Review of minibinder mutations against a tail fiber protein

The target is a tail fiber protein, or possibly one domain of it. Its site combines an N-terminal strand, open to backbone pairing, with a largely hydrophobic surface bordered by charged residues.

Target sequence: MTNRVVLGAFDGTFVLRISKPGFDVLNTSLSDANLSFDSRWGSVGKLWMKGALPQSAFTQFSSGGTPSVQASFSLGYTPGANAPPVVLGMMLLSGSNGANSGQYRPLYGIEVTVVGSTCTIGMSFFSKPQINTLYYLVWRPLID

Starting binder, 84 residues: GKRELSEDELEAYIMFAASILPEELRDELEESEEETDSAVAIVILPDGEEVRIDISLDKKKGVREAIFTYPNGEVRIVRDSLYQ

Folding the sequences together gives this model.
Amino acid sequence: MTNRVVLGAFDGTFVLRISKPGFDVLNTSLSDANLSFDSRWGSVGKLWMKGALPQSAFTQFSSGGTPSVQASFSLGYTPGANAPPVVLGMMLLSGSNGANSGQYRPLYGIEVTVVGSTCTIGMSFFSKPQINTLYYLVWRPLID
Amino acid sequence: GKRELSEDELEAYIMFAASILPEELRDELEESEEETDSAVAIVILPDGEEVRIDISLDKKKGVREAIFTYPNGEVRIVRDSLYQ
């Protein structure tokens, strides 16, 4: 059994790191060829901010007939046109119909849009009452 | 620094890291002759303690088992799913 994902303060900074099959992600000497993802790559950068968006921060709308939600927050800087931030999120559900009770839902299909210094996170097939809190991480690329 | 994270925020990080493995393993198994695979995700908490997540995946059925091992030695086992 191999360590494949590490998230947190590792090897001097906060990282998300994912190794390729057969490579131990905790091995600090792995070459980039043996990694699927490393948040320390110049195009991903360093952890810039992390935060939470409550249900009240979200607006409900319809996109092509699909119920959708979105919320915006300030990045505190203006990304360069070729250096968008990497934004990851995990939703804590309100539990409104949680009979099988996943408290947390991984967000596949999260849509991130940046205009000026404003970041907007959108999610399709989602309604505002289902949201308790969206927790997010933002990496700022080292290349501007 | 001195900033504390809520229990909900910490759990969100744990579940985020755990959610990566099924996708990675499924993609790898689709290119493989193997029927099952397993892997570990590690979450390093602000105090340096670790949560270990052992994921077992079946090519046909998806997640067979997810085992969460917390720093205090508590173990939570979820079968046939990653989420409760």

All structures here are computed, and every statement about binding rests on a prediction of the interface, not a measurement.

At the start, the binder's first strand pairs with the target's N-terminal segment through binder Val40, Ile42 and Ile44. The binder's first helix lies across target Leu88, Met90, Tyr104, Tyr135 and Leu137. Each mutant is made from the best design so far and compared with it.

1. Phe16Leu/Leu21Ile/Tyr83Met greatly reduces predicted binding. In the binder helix, Leu16 trades target Leu88 for Leu137, and Ile21 keeps target Val5 but loses Arg4. Binder Glu24 loses its salt bridge to that arginine, and loop residue 83 leaves target Pro106. These losses may add up, and the starting design stays.

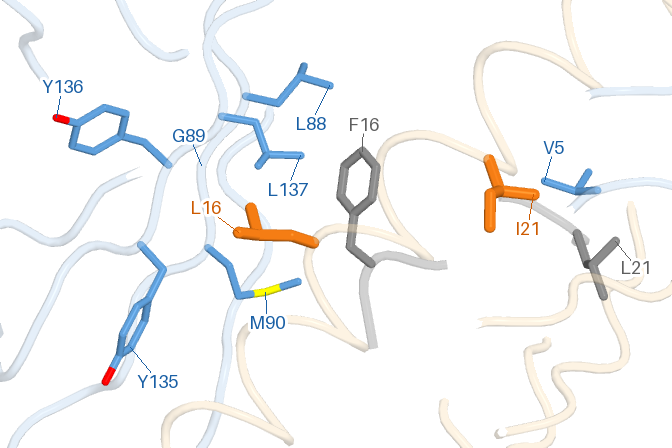
Phe16Leu and Leu21Ile near target Val5, Leu88, Met90 and Leu137, with old side chains gray, new ones orange and target residues blue. Only one of the repeated predictions is pictured each time, with dashes for its possible hydrogen bonds; the description keeps to bonds found in a majority of the models.

2. With Tyr13Ser/Ala17Gly/Val43Ala, predicted binding is sharply reduced, and the binder cannot be placed reliably. Binder Tyr13 originally rests against target Lys50 and Leu137, and Ala17 against target Leu7. All three mutations remove bulk, and glycine may also destabilize the helix.

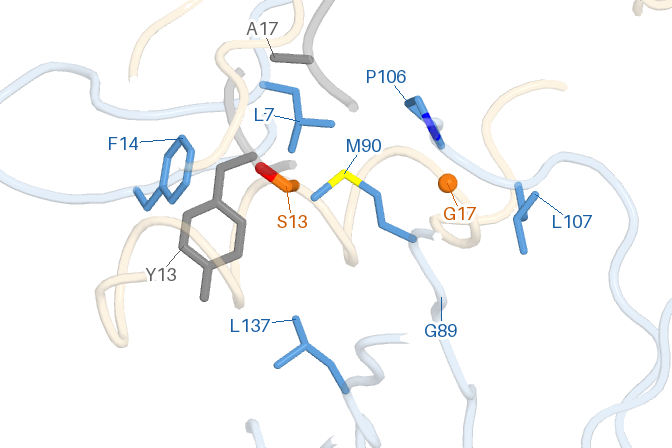
Tyr13Ser and Ala17Gly beside target Leu7, Phe14 and Leu137.

3. Glu23Arg/Val40Pro/Gln84Asn leaves predicted binding much reduced. On the binder strand, Pro40 keeps the backbone hydrogen bond to target Arg4 but loses those to Thr2 and Val5. Proline lacks an amide hydrogen, making poorer pairing a likely cause, although binder residue 23 also leaves target Tyr108.

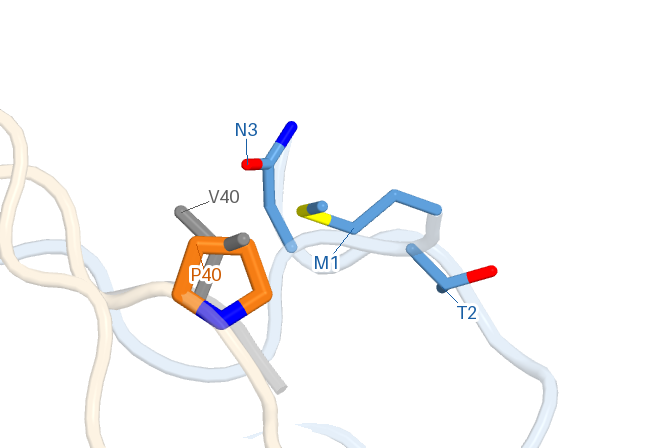
Val40Pro beside target Met1, Thr2 and Asn3.

4. Glu28Asp/Val40Thr/Ala41Val reduces predicted binding. Binder Asp28 preserves the salt bridge to target Arg4, and Val41 still meets target Val5. The more polar Thr40 loses contact with target Asn3 and its backbone bond to Val5. The helix also loses hydrogen bonds to target Tyr104 and Tyr108, so the cost may be shared.

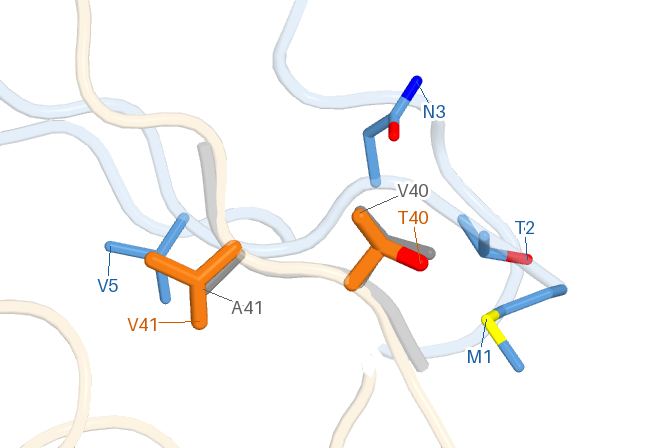
Val40Thr and Ala41Val with target Met1, Thr2, Asn3 and Val5.

5. For Glu9Ile/Glu11Trp/Val40Leu, predicted binding is strongly reduced. The helix glutamates that lie against target Tyr135 and Tyr104 become hydrophobic, and the binder strand loses a beta-branched residue, a shape that suits extended backbones. No dependable complex emerges to show which change matters.

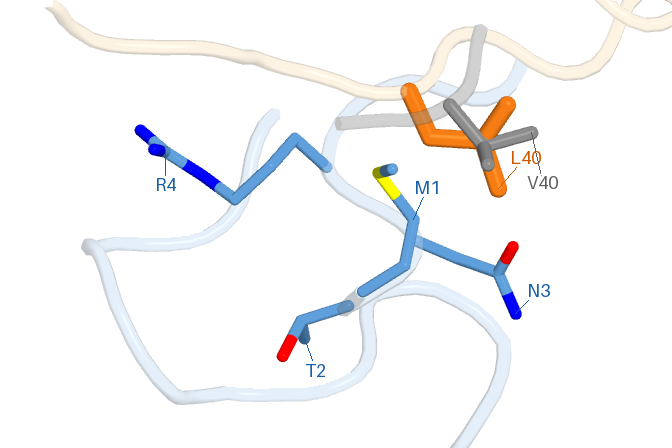
Val40Leu alongside target Met1 through Arg4.

6. Glu11Asn/Ile42Leu/Val43Leu brings a large reduction in predicted binding, with no convincing bound arrangement. Before mutation, binder Glu11 touches target Tyr104, and Ile42 pairs with target Val5 and Leu7. Asparagine may weaken the helix, and the leucines may support the strand less well.

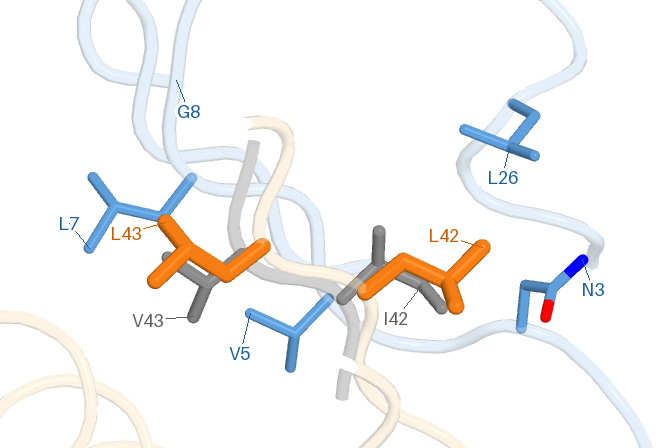
Ile42Leu and Val43Leu near target Val5, Leu7 and Leu26.

7. Under Glu9Gln/Glu28Gly/Ala39Ile, predicted binding is greatly reduced, and the binder's position becomes uncertain. Gly28 cannot form the glutamate's salt bridge to target Arg4, and Ile39 adds bulk where alanine meets the same arginine. Either could disturb this end of the site.

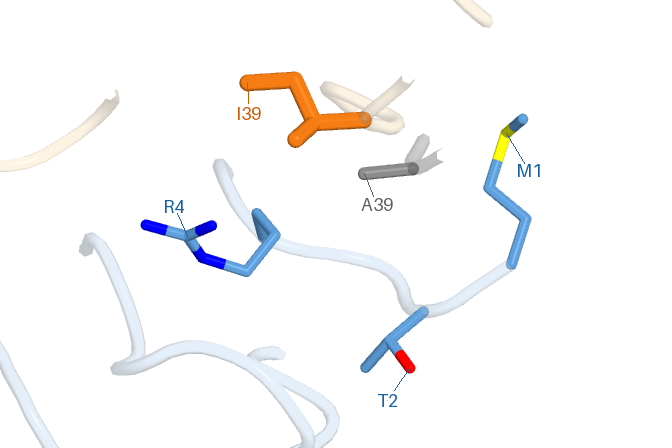
Ala39Ile with target Met1, Thr2 and Arg4.

8. Met15His/Phe16Met/Ala39Gly greatly improves predicted binding. Binder Met16 keeps phenylalanine's contacts with target Leu88 and Met90 and adds Gly89, Tyr135 and Leu137, suggesting that a flexible chain fits this surface better than a rigid ring. Binder His15 retains target Tyr104 and adds Met90, while Gly39 only grazes the target. The gain comes despite loss of the salt bridge from binder Glu24 to target Arg4. No single mutation can be credited, and all three are carried forward.

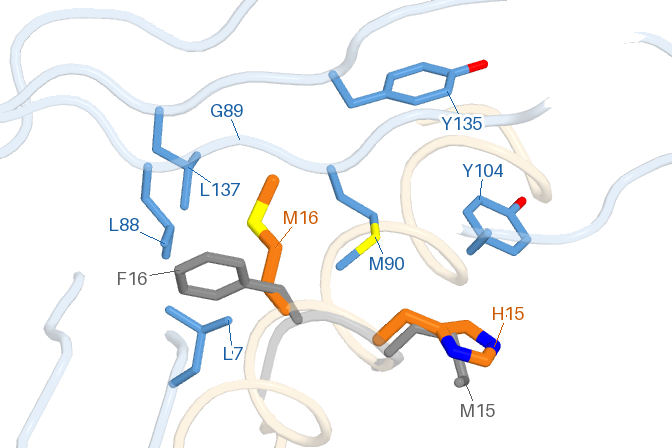
Phe16Met and Met15His among target Leu88, Met90, Tyr104, Tyr135 and Leu137.

9. With Arg3Leu/Leu5Met/Ile42Val, predicted binding is improved. Binder loop residues 3 and 5 previously only brush target Lys50. Both now lie against it, with Leu3 also reaching target Leu47 and Met5 reaching target Phe14. The lysine gains a backbone hydrogen bond with binder Glu4 and a salt bridge with binder Glu9, perhaps helped by removal of the arginine's positive charge. Binder Val42 preserves the strand pairing. This mutant becomes the best design so far.

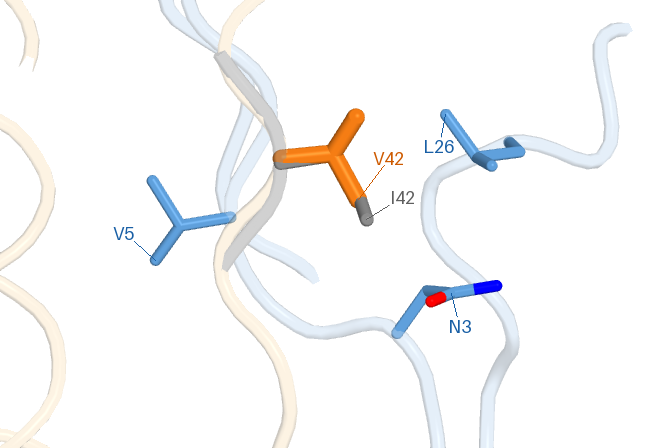
Ile42Val near target Asn3, Val5 and Leu26.

10. Lys2Leu/Glu4Asp/Asp8Glu leaves predicted binding essentially unchanged. Binder Leu2 takes over the contact with target Leu47 from binder Leu3, and the swapped acids keep their partners, target Lys50 and Tyr135. This looks like an even exchange, and the mutations are not kept.

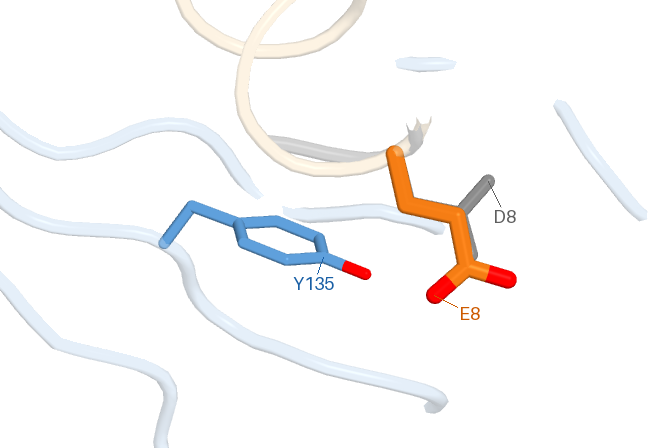
Asp8Glu beside target Tyr135.

11. Met16Phe/Gly39Ala/Val40Thr reduces predicted binding. Binder Phe16 reaches only target Leu88 and Met90, giving up Gly89 and Tyr135 through Leu137. Binder Ala39 regains target Arg4, while Thr40 keeps its backbone bonds but no longer nestles against target Thr2 and Asn3. This is consistent with a preference for methionine at 16, without isolating it.

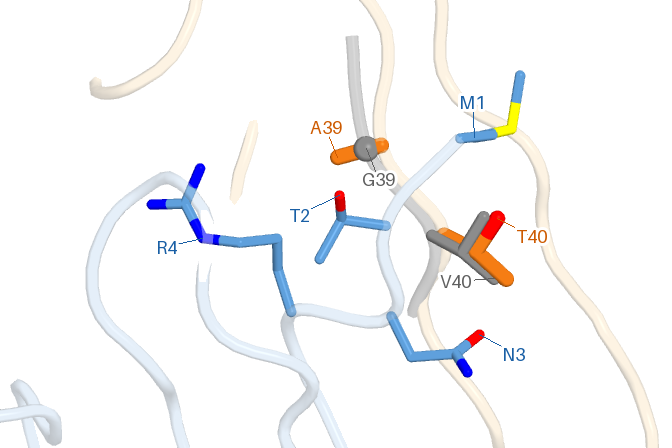
Val40Thr and Gly39Ala alongside target Met1 through Arg4.

12. After Tyr13Val/His15Met/Ile44Pro, predicted binding is sharply reduced. Binder Pro44 loses the backbone bond to target Leu7 and the contact with Phe10, probably fraying the paired strands. In the helix, Val13 meets target Leu7 instead of Leu137, while Met15 keeps histidine's partners.

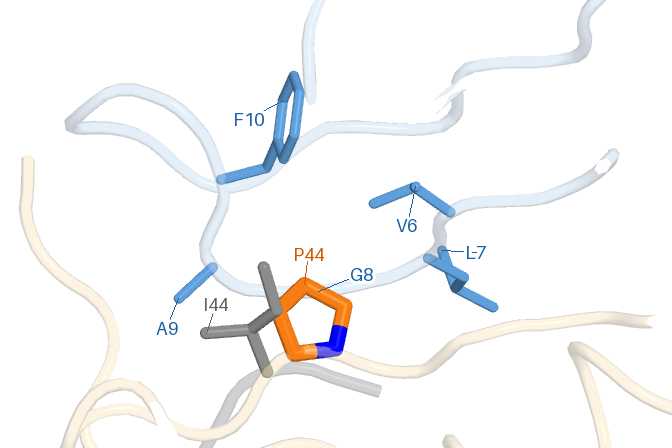
Ile44Pro alongside target Val6 through Phe10.

13. Met5Arg/Asp8Asn/Val42Glu gives reduced predicted binding. Binder Arg5 loses target Phe14 and Lys50, possibly through repulsion from the lysine, and neighboring Leu3 and Glu4 lose contacts too. Binder Glu42 maintains the backbone pairing, and Asn8 gains a backbone bond to target Tyr104, so the loosened loop is a plausible cause.

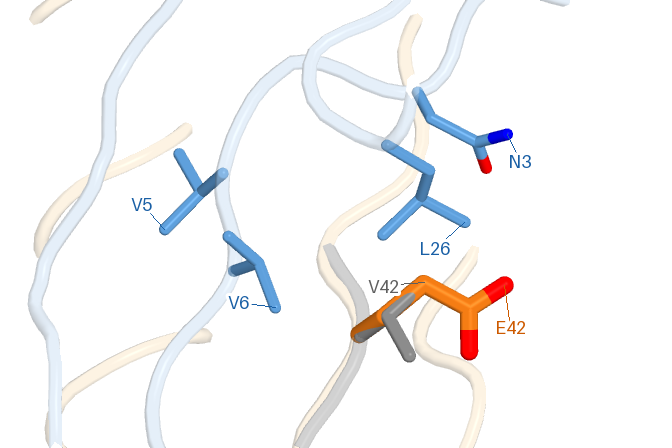
Val42Glu near target Asn3, Val5, Val6 and Leu26.

14. His15Val/Leu21Val/Gln84Phe strongly reduces predicted binding. Binder Val15 still touches target Met90 and Tyr104, but Val21 loses target Arg4, and Phe84 hardly engages. The binder's N-terminal loop also slips from target Leu47 and Phe14. Two valines, which suit helices poorly, may distort the first helix.

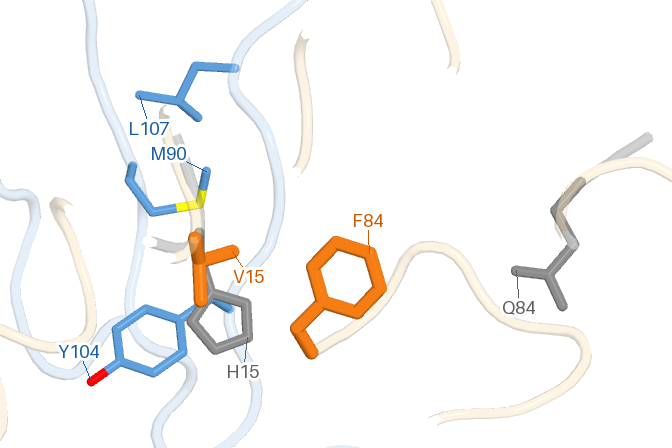
His15Val and Gln84Phe with target Met90, Tyr104 and Leu107.

15. With Glu11Asn/Leu25Asn/Ala41Pro, predicted binding is greatly reduced, and no trustworthy placement is found. Binder Ala41 sits against target Val5 in the middle of the paired strand, where proline probably disrupts the backbone. The two asparagines may also weaken the helix.

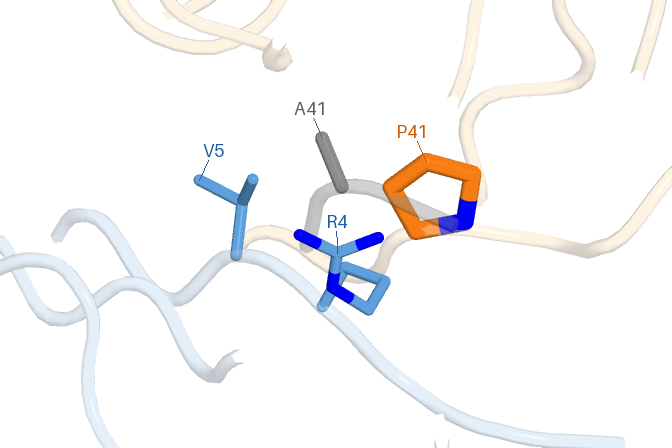
Ala41Pro beside target Arg4 and Val5.

16. Glu9Asp/Ile44Tyr/Asp54Asn leaves predicted binding much reduced. The shorter binder Asp9 loses the salt bridge to target Lys50, and Tyr44 keeps its backbone bond but loses target Ala9. Binder Asn54 still meets target Met1, while Met5 leaves target Phe14. A new hydrogen bond from binder Arg52 to target Asn3 apparently fails to compensate.

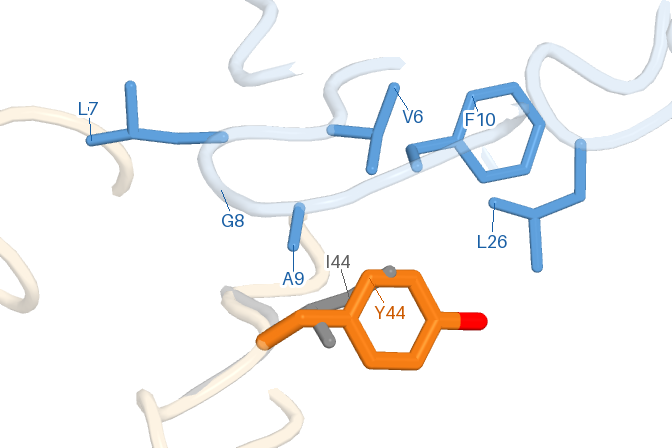
Ile44Tyr near target Val6, Leu7, Ala9 and Phe10.

The best design overall is mutant 9, carrying Arg3Leu/Leu5Met/Met15His/Phe16Met/Ala39Gly/Ile42Val. Its interface is confidently modelled, and its predicted binding is greatly improved over the start.

Final sequence: GKLEMSEDELEAYIHMAASILPEELRDELEESEEETDSGVAVVILPDGEEVRIDISLDKKKGVREAIFTYPNGEVRIVRDSLYQ

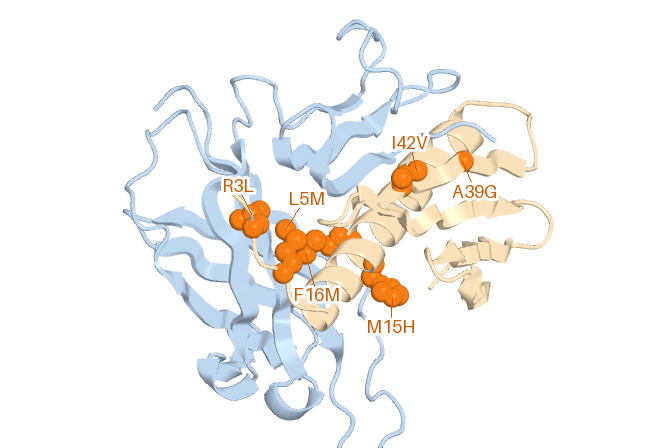
The final complex, with the target pale blue, the binder pale orange and side chains that differ from the start as orange spheres.

The predictions favor a binder that engages this target with a strand, a helix and a loop, though each residue preference is inferred from grouped mutations. The strand pairs with target Thr2 through Leu7, and does best with nonpolar, beta-branched residues at binder positions 40, 42 and 44 and small ones at 39 and 41.

In the helix, the favored residues are a flexible, hydrophobic Met16 for the surface around target Met90, with His15 and Tyr13 alongside, and Leu21 and an acid at 28 for target Arg4. Hydrophobic loop residues at binder positions 3 and 5 cover target Leu47 and Phe14, while binder Glu9 reaches target Lys50.

The predictions argue against proline in the pairing strand, threonine at binder position 40, arginine near target Lys50, and replacing the helix's contact residues with glycine, valine or asparagine.